# Review of antibody Fv designs against a Caudoviricetes protein

The target is the major tropism determinant N-terminal domain-containing protein from Caudoviricetes.

Target sequence: MAYFAKVENGIVTEVIRAEQDFIDAGYVGDPSLWVQTSYNTRGNVHYAPQPENPPFTPDGGIALRGNFAGVGHTYDKENDVFYQPRPNDLNNVPCESWELSKETWLWTCPIPAPKSEGNWGWDEQKQEWVNVNV

Starting Fv, numbered sequentially along each chain: VH: EVQLVQSGAEVKKPGSSVKVSCKASGYTIYEEFTHWVRQAPGQGLEWIGEILAENGIIKYNQKFKDRATLTVDKSTSTAYMELSSLRSEDTAVYYCARQMNDSDVVYFYVWGQGTLVTVSS VL: DIQMTQSPSSVSASVGDRVTITCKASQSIYDYLAWYQQKPGKSPKLLIYKGGNLQSGVPSRFSDSGSGTDFTLTISSLQPEDFATYFCQQFLESPLTFGGGTKVEIK

Backbone model:
Amino acid sequence: MAYFAKVENGIVTEVIRAEQDFIDAGYVGDPSLWVQTSYNTRGNVHYAPQPENPPFTPDGGIALRGNFAGVGHTYDKENDVFYQPRPNDLNNVPCESWELSKETWLWTCPIPAPKSEGNWGWDEQKQEWVNVNV
Amino acid sequence: EVQLVQSGAEVKKPGSSVKVSCKASGYTIYEEFTHWVRQAPGQGLEWIGEILAENGIIKYNQKFKDRATLTVDKSTSTAYMELSSLRSEDTAVYYCARQMNDSDVVYFYVWGQGTLVTVSS
Amino acid sequence: DIQMTQSPSSVSASVGDRVTITCKASQSIYDYLAWYQQKPGKSPKLLIYKGGNLQSGVPSRFSDSGSGTDFTLTISSLQPEDFATYFCQQFLESPLTFGGGTKVEIK
């Protein structure tokens, strides 16, 4: 049993849990539209199943296609990876200054988030992290 | 320690809505599957649906798809289940539960304490 | 939808008895089954999953067997803390479905 993403024009439209032979038999339509994705994979790292204890531990497993797929995510066929759409900032403005890492396939802010106490949100227009405490 | 803490008991009139909260501690609820299950008094368990908010994966038992809404608030680490057009047969204990983080299995490892929703006129 | 049928609906037993609970699926679910214990006023607790895997902290007197459509949960020597209701759950496909439960009562 594994997860599969339905990909249409490079965009994930559905994510299901199924056996490979269920996909191959055509029970969910054209098998060629379905690409396997790994639930325990994020940022090009595979994590061990850990039902009780965060933080989750890298286990050295196969980080299949970089990230667990989601609806609206991109499947990049050339690199054989899934990644999220460009995020929006705290004001719902697209984070145009963020770049997609070719090492993790995650969107990377040019300025690291503060490690101090707070609920930090990015402001794209100001190019800064804002503590949104209240 | 991983915990799910639910909102308190509710008494509702037929035709109204209820929104049950499920606050997670010890992990990031936004990045994990949360399931909702109910149990009518003296009855078995009934699956309502699942949500994985980060990936936009939301599935409902067809019985509830027109009345149930599952959401997650990332900032408060809280999942919500809203059930509309309530009727007396919706009287039940509502549970949130965390799926084991393994792609090969869907069983409920951590459960909230339950929220009794009573629907009466 | 896959229906799960449990039997018996209740059983009266004494401490030390061997108790067997059955669960039948309306179609093959291979080994995609889990067992839960639920005490009055409490949330369910996972006991066994997928082919006899015992959840951490669950006593070895609990075991299961079966595949396909017919499954059993066995308590080899019933203890006072085992008086509860037991449920099976299939996880082959959505909607996830549960058996109706088996209440194990003190004789």

All structures and binding effects are computed rather than measured, and may be mistaken.

1. Replacing heavy-chain Y with R at position 27 and F with Y at position 33 is predicted to strongly disfavor complex formation. In the starting baseline, Y27 grazes target P54, while F33 rests against target Y3 and Y39. The new design cannot be placed reliably on the target, so its contacts offer no explanation and neither replacement can be singled out. Both are dropped.

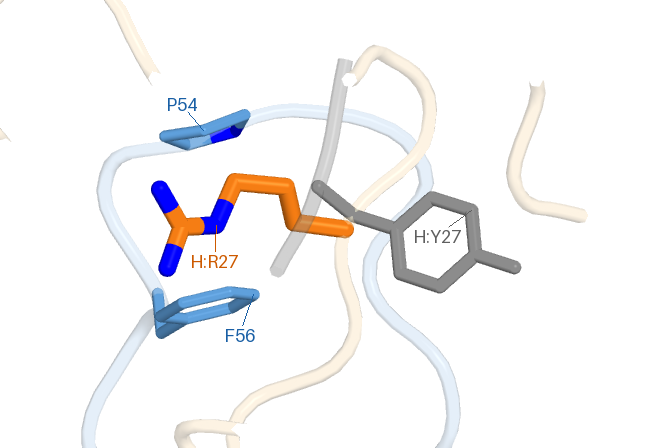
Heavy-chain Y to R at position 27, with the old side chain gray, the new one orange, and target P54 and F56 blue. Throughout, dashed lines are the polar contacts of just the one model drawn; the description keeps to bonds found in a majority of the models.

2. For heavy-chain V to Q at position 106, predicted affinity is about flat. This CDR-H3 valine lies against target R17, and glutamine keeps that contact while adding a hydrogen bond. Losses elsewhere may offset the gain, including the bonds from heavy-chain N101 to the target Q50 backbone and from light-chain Y32 to target E19. The baseline stands.

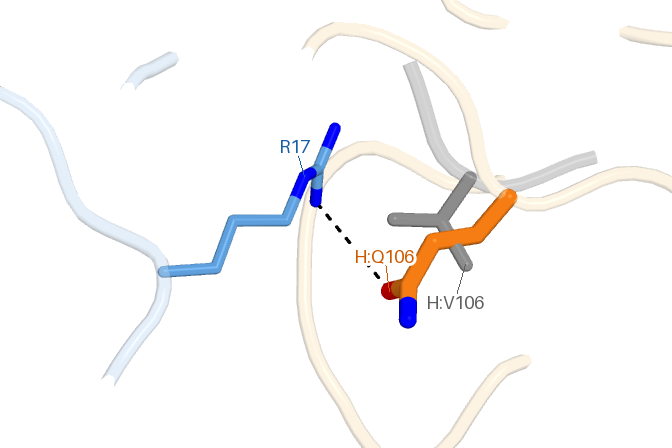
Heavy-chain V to Q at position 106, beside target R17.

3. Light-chain Y to F at position 32 is expected to bind more loosely than the baseline. Either ring in CDR-L1 meets target M1, but phenylalanine lacks the hydroxyl that bonds to target E19, a plausible cause of the decline. Heavy-chain N101 also loses contacts with target N40, P49 and the Q50 backbone. Tyrosine stays.

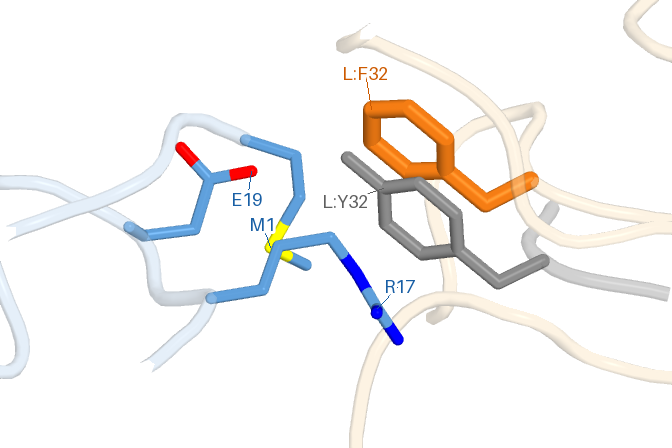
Light-chain Y to F at position 32, with target M1, R17 and E19.

4. Heavy-chain N to R at position 101 is predicted to favor complex formation. Arginine keeps the packing against target Y39 and the main-chain bond to target N40, but gives up asparagine's contacts with target P49 and Q50. Nearby in CDR-H3, heavy-chain S103 now touches target Y39. That may help, though the contacts do not clearly explain the gain. This design becomes the baseline.

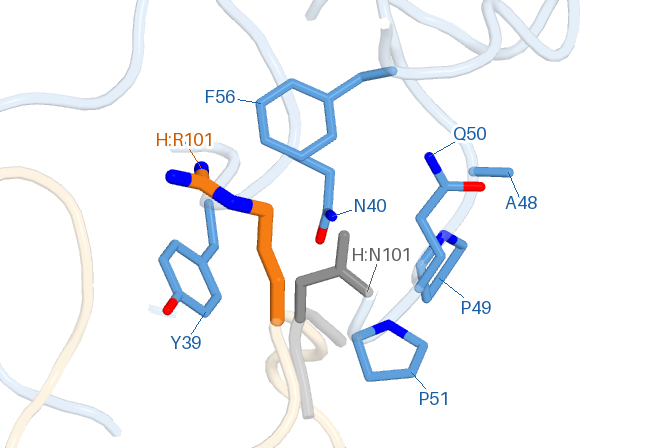
Heavy-chain N to R at position 101, near target Y39, N40, P49 and Q50.

5. With heavy-chain I to P at position 57 and light-chain Y to F at position 32, predicted affinity is sharply down. In the baseline, I57 in CDR-H2 covers target V15 and F68, and Y32 engages target M1 and E19. No dependable model of the new complex emerges. The light-chain replacement is already unfavorable alone in design 3, and proline may add loop strain. Neither is kept.

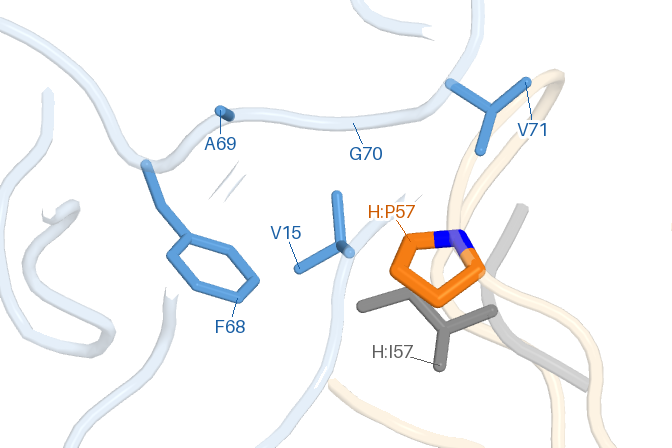
Heavy-chain I to P at position 57, with target V15 and F68 through V71.

6. Heavy-chain Y to Q at position 27 is modelled as binding more loosely than the baseline. Tyrosine has no persistent target contact here, and glutamine only brushes target P54, so direct contacts explain little. Heavy-chain S103 loses touch with target Y39. The ring may help indirectly by supporting CDR-H1, and it is retained.

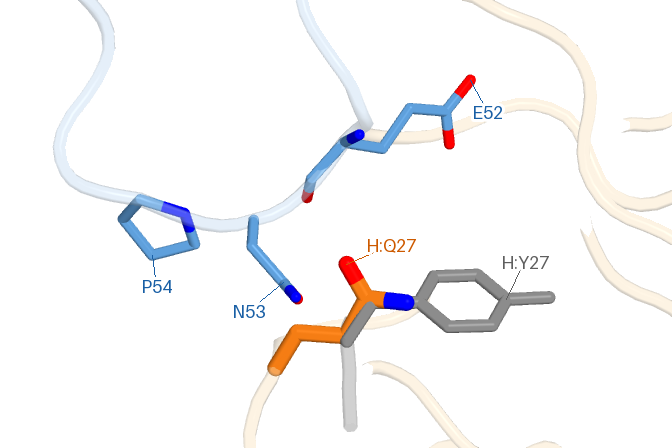
Heavy-chain Y to Q at position 27, near target E52, N53 and P54.

7. Heavy-chain F to V at position 33 is predicted to strongly disfavor complex formation. Phenylalanine in CDR-H1 spans target Y3 and Y39, whereas valine reaches only Y39. Hydrophobic character alone appears insufficient, with the ring's size and shape probably needed to fit against both tyrosines. The baseline is unchanged.

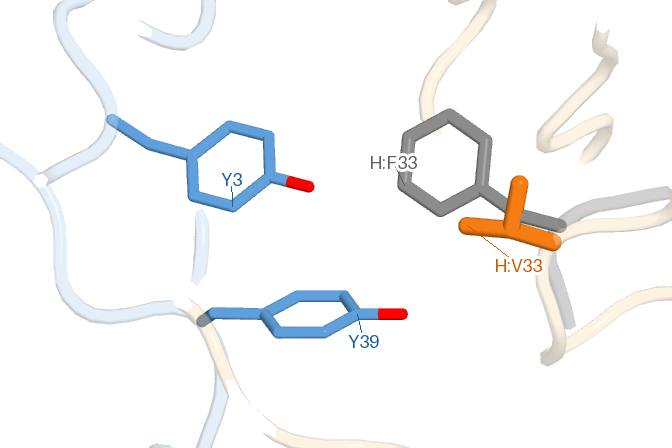
Heavy-chain F to V at position 33, with target Y3 and Y39.

8. For heavy-chain I to V at position 57 and R to S at position 98, computed affinity falls steeply. The shorter valine holds target V15 but loses F68, and serine gives up arginine's faint contact with target P51 and E52. Heavy-chain S103 disengages from target R17 and Y39, although hydrogen bonds form elsewhere. Poorer hydrophobic packing or altered support at the base of CDR-H3 could be responsible. Both replacements are dropped.

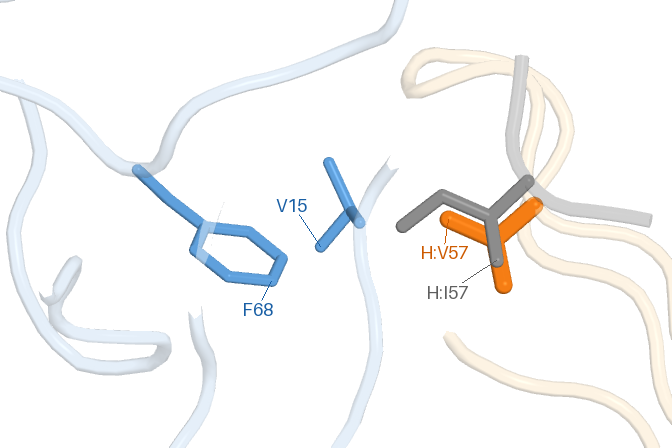
Heavy-chain I to V at position 57, beside target V15 and F68.

9. Heavy-chain R to P at position 101 is expected to bind less tightly than the baseline. Proline preserves the main-chain bond to target N40 but lies against target Q50 instead of Y39. The heavy-chain S103 backbone also loses its bond to target R17, suggesting that the rigid ring shifts CDR-H3. Arginine stays.

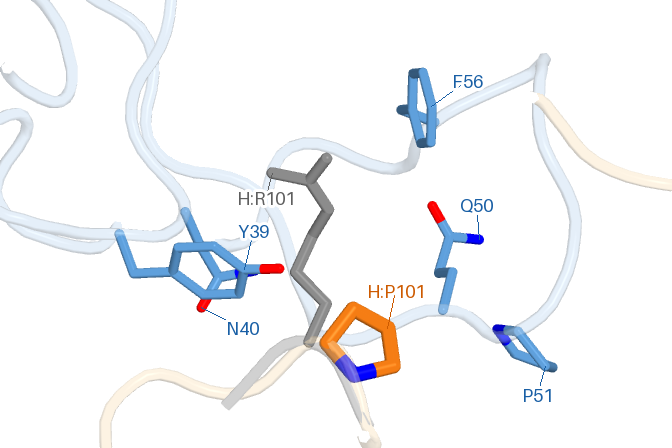
Heavy-chain R to P at position 101, near target Y39, N40 and Q50.

10. Heavy-chain G to N at position 56 and S to D at position 103 together are predicted to favor complex formation. Where glycine scarcely reaches target V71, N56 packs against it and bonds to its backbone. D103 keeps serine's contacts with target Y3 and R17 and exchanges packing on target Y39 for S38. It also adds hydrogen bonds to target S38, the Y39 backbone and, through its own main chain, N40. Elsewhere, heavy-chain E31 forms a salt bridge with target R42, and heavy-chain F33 reaches target F68. The richer polar network plausibly helps, though neither replacement is tested alone. Both enter the baseline.

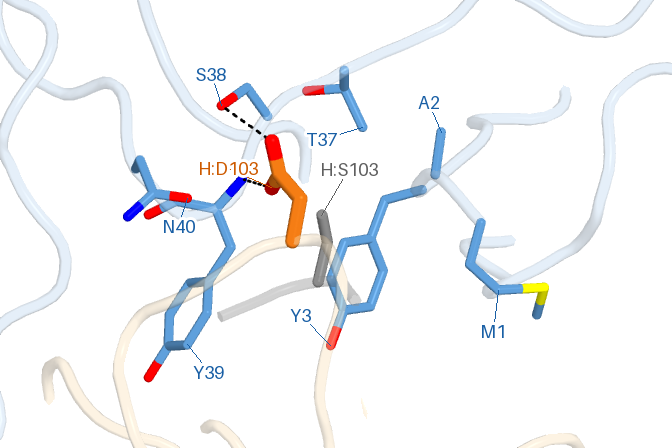
Heavy-chain S to D at position 103, with target Y3, S38, Y39 and N40.

11. With heavy-chain D to S at position 102 and light-chain L to F at position 92, predicted affinity is roughly level. Serine trades aspartate's packing on target P49 for glancing contacts with target Y3, Y39 and N40. In CDR-L3, phenylalanine meets target M1 as leucine does, so the ring finds no new partner. Heavy-chain M100 loses contact with target P51. Neither replacement is carried forward.

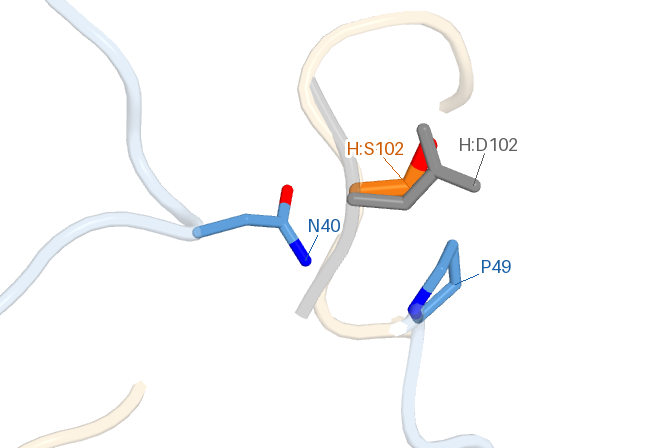
Heavy-chain D to S at position 102, near target N40 and P49.

12. Heavy-chain E to Q at position 32 is about indistinguishable from the baseline in predicted binding. Glutamate in CDR-H1 only skims target Y39 and F56, while the neutral amide hydrogen-bonds to Y39. Heavy-chain L52 also gains contact with that tyrosine, but heavy-chain Y109 loses its bond to the target P51 backbone. These changes may cancel, and the baseline stands.

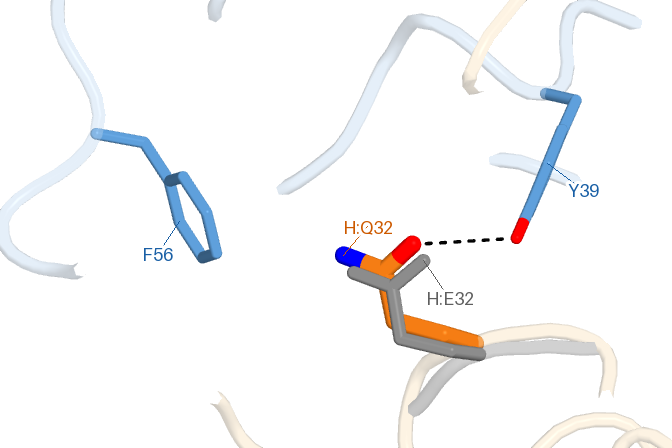
Heavy-chain E to Q at position 32, beside target Y39 and F56.

13. Heavy-chain F to E at position 33 is predicted to strongly disfavor complex formation. Phenylalanine now nestles among target Y3, Y39 and F68, whereas glutamate hardly reaches the tyrosines. Heavy-chain D103 also shifts its packing from target Y3 to Y39. As with valine, the aromatic cluster is probably left underfilled, and burying a charge may cost more. Phenylalanine stays.

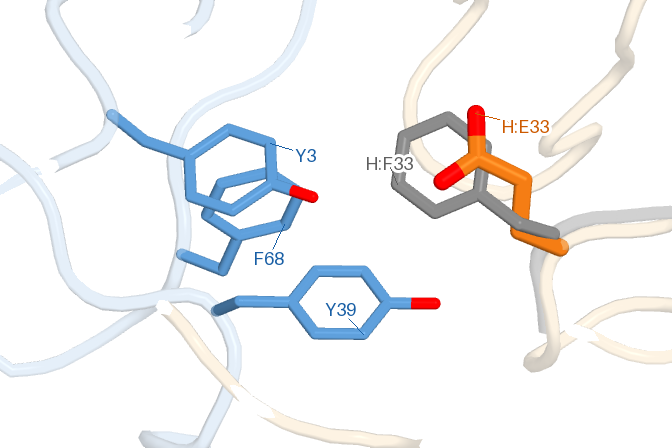
Heavy-chain F to E at position 33, with target Y3, Y39 and F68.

14. For heavy-chain E to Y at position 54 and N to Y at position 55, computed affinity is about flat. Y54 gives up the salt bridge to target R42 but packs against and hydrogen-bonds to both target R42 and Q84. Y55 loses asparagine's bonds to the target F68 and A69 backbone, while gaining contact with target H73. The added ring surface in CDR-H2 may compensate for the lost polar contacts. The baseline is kept.

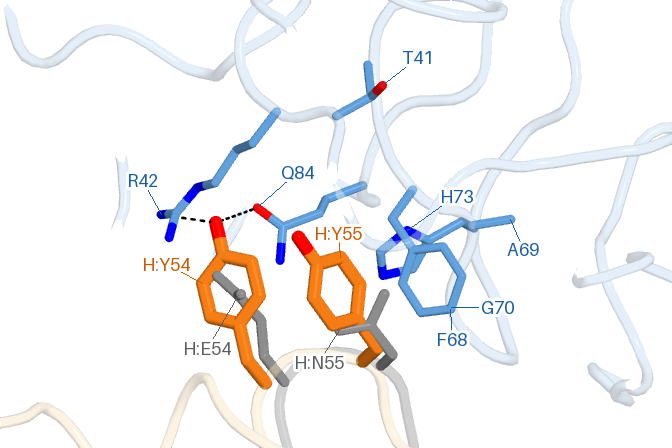
Heavy-chain E to Y at position 54 and N to Y at position 55, near target R42, F68, H73 and Q84.

15. Heavy-chain N to I at position 55 is expected to bind far more loosely than the baseline. Isoleucine touches target F68, G70 and H73 but cannot reproduce the amide's bonds to the target F68 and A69 backbone. Tyrosine loses the same bonds in design 14 without a net penalty, so that loss is at most a partial explanation. The larger ring or the accompanying Y54 may compensate there. Asparagine stays.

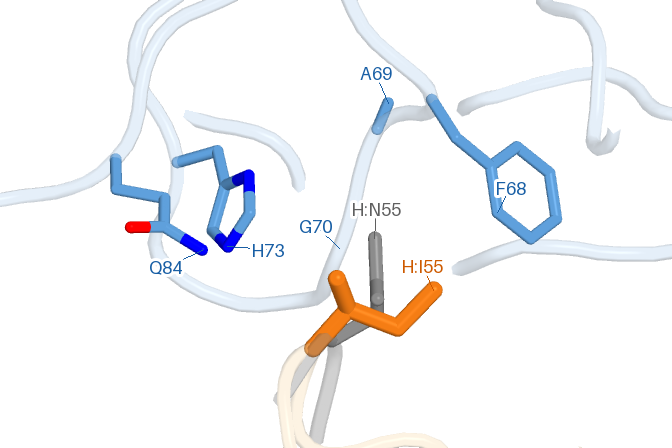
Heavy-chain N to I at position 55, with target F68, A69, G70 and H73.

The best overall is design 10, which carries heavy-chain G to N at position 56, N to R at position 101 and S to D at position 103. Its predicted binding is far better than that of the start, and its interface is modelled with confidence.

Final sequence: VH: EVQLVQSGAEVKKPGSSVKVSCKASGYTIYEEFTHWVRQAPGQGLEWIGEILAENNIIKYNQKFKDRATLTVDKSTSTAYMELSSLRSEDTAVYYCARQMRDDDVVYFYVWGQGTLVTVSS VL: DIQMTQSPSSVSASVGDRVTITCKASQSIYDYLAWYQQKPGKSPKLLIYKGGNLQSGVPSRFSDSGSGTDFTLTISSLQPEDFATYFCQQFLESPLTFGGGTKVEIK

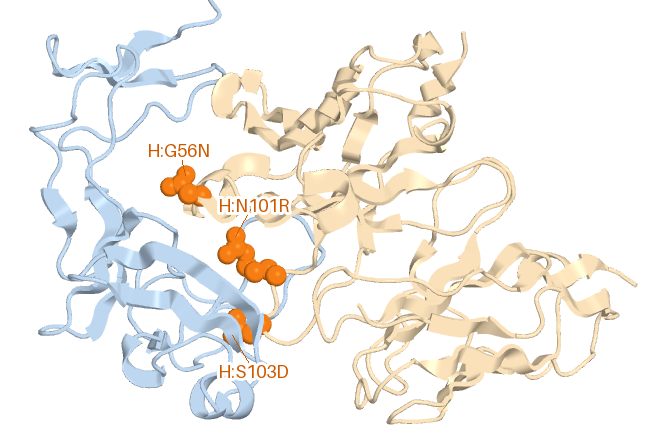
The whole final complex, with the target pale blue, the binder pale orange and side chains that differ from the start as orange spheres.

The predictions favor phenylalanine at heavy-chain position 33, against target Y3, Y39 and F68. In CDR-H3 they favor arginine at 101 beside target Y39. Aspartate at heavy-chain 103 and asparagine at 56 are supported as a pair, offering hydrogen bonds around target S38 and V71.

They also favor keeping heavy-chain Y27, the heavy-chain N55 amide against the target backbone, and the light-chain Y32 hydroxyl facing target E19. Heavy-chain I57 appears to suit target V15 and F68, though it is only ever replaced alongside another residue. The replacements tried at heavy-chain 32, 102 and 106, at light-chain 92, and jointly at heavy-chain 54 and 55 make little net difference, even where they add a hydrogen bond. The predictions argue against a small or charged side chain at heavy-chain 33, isoleucine at 55, and proline at 101 and possibly 57.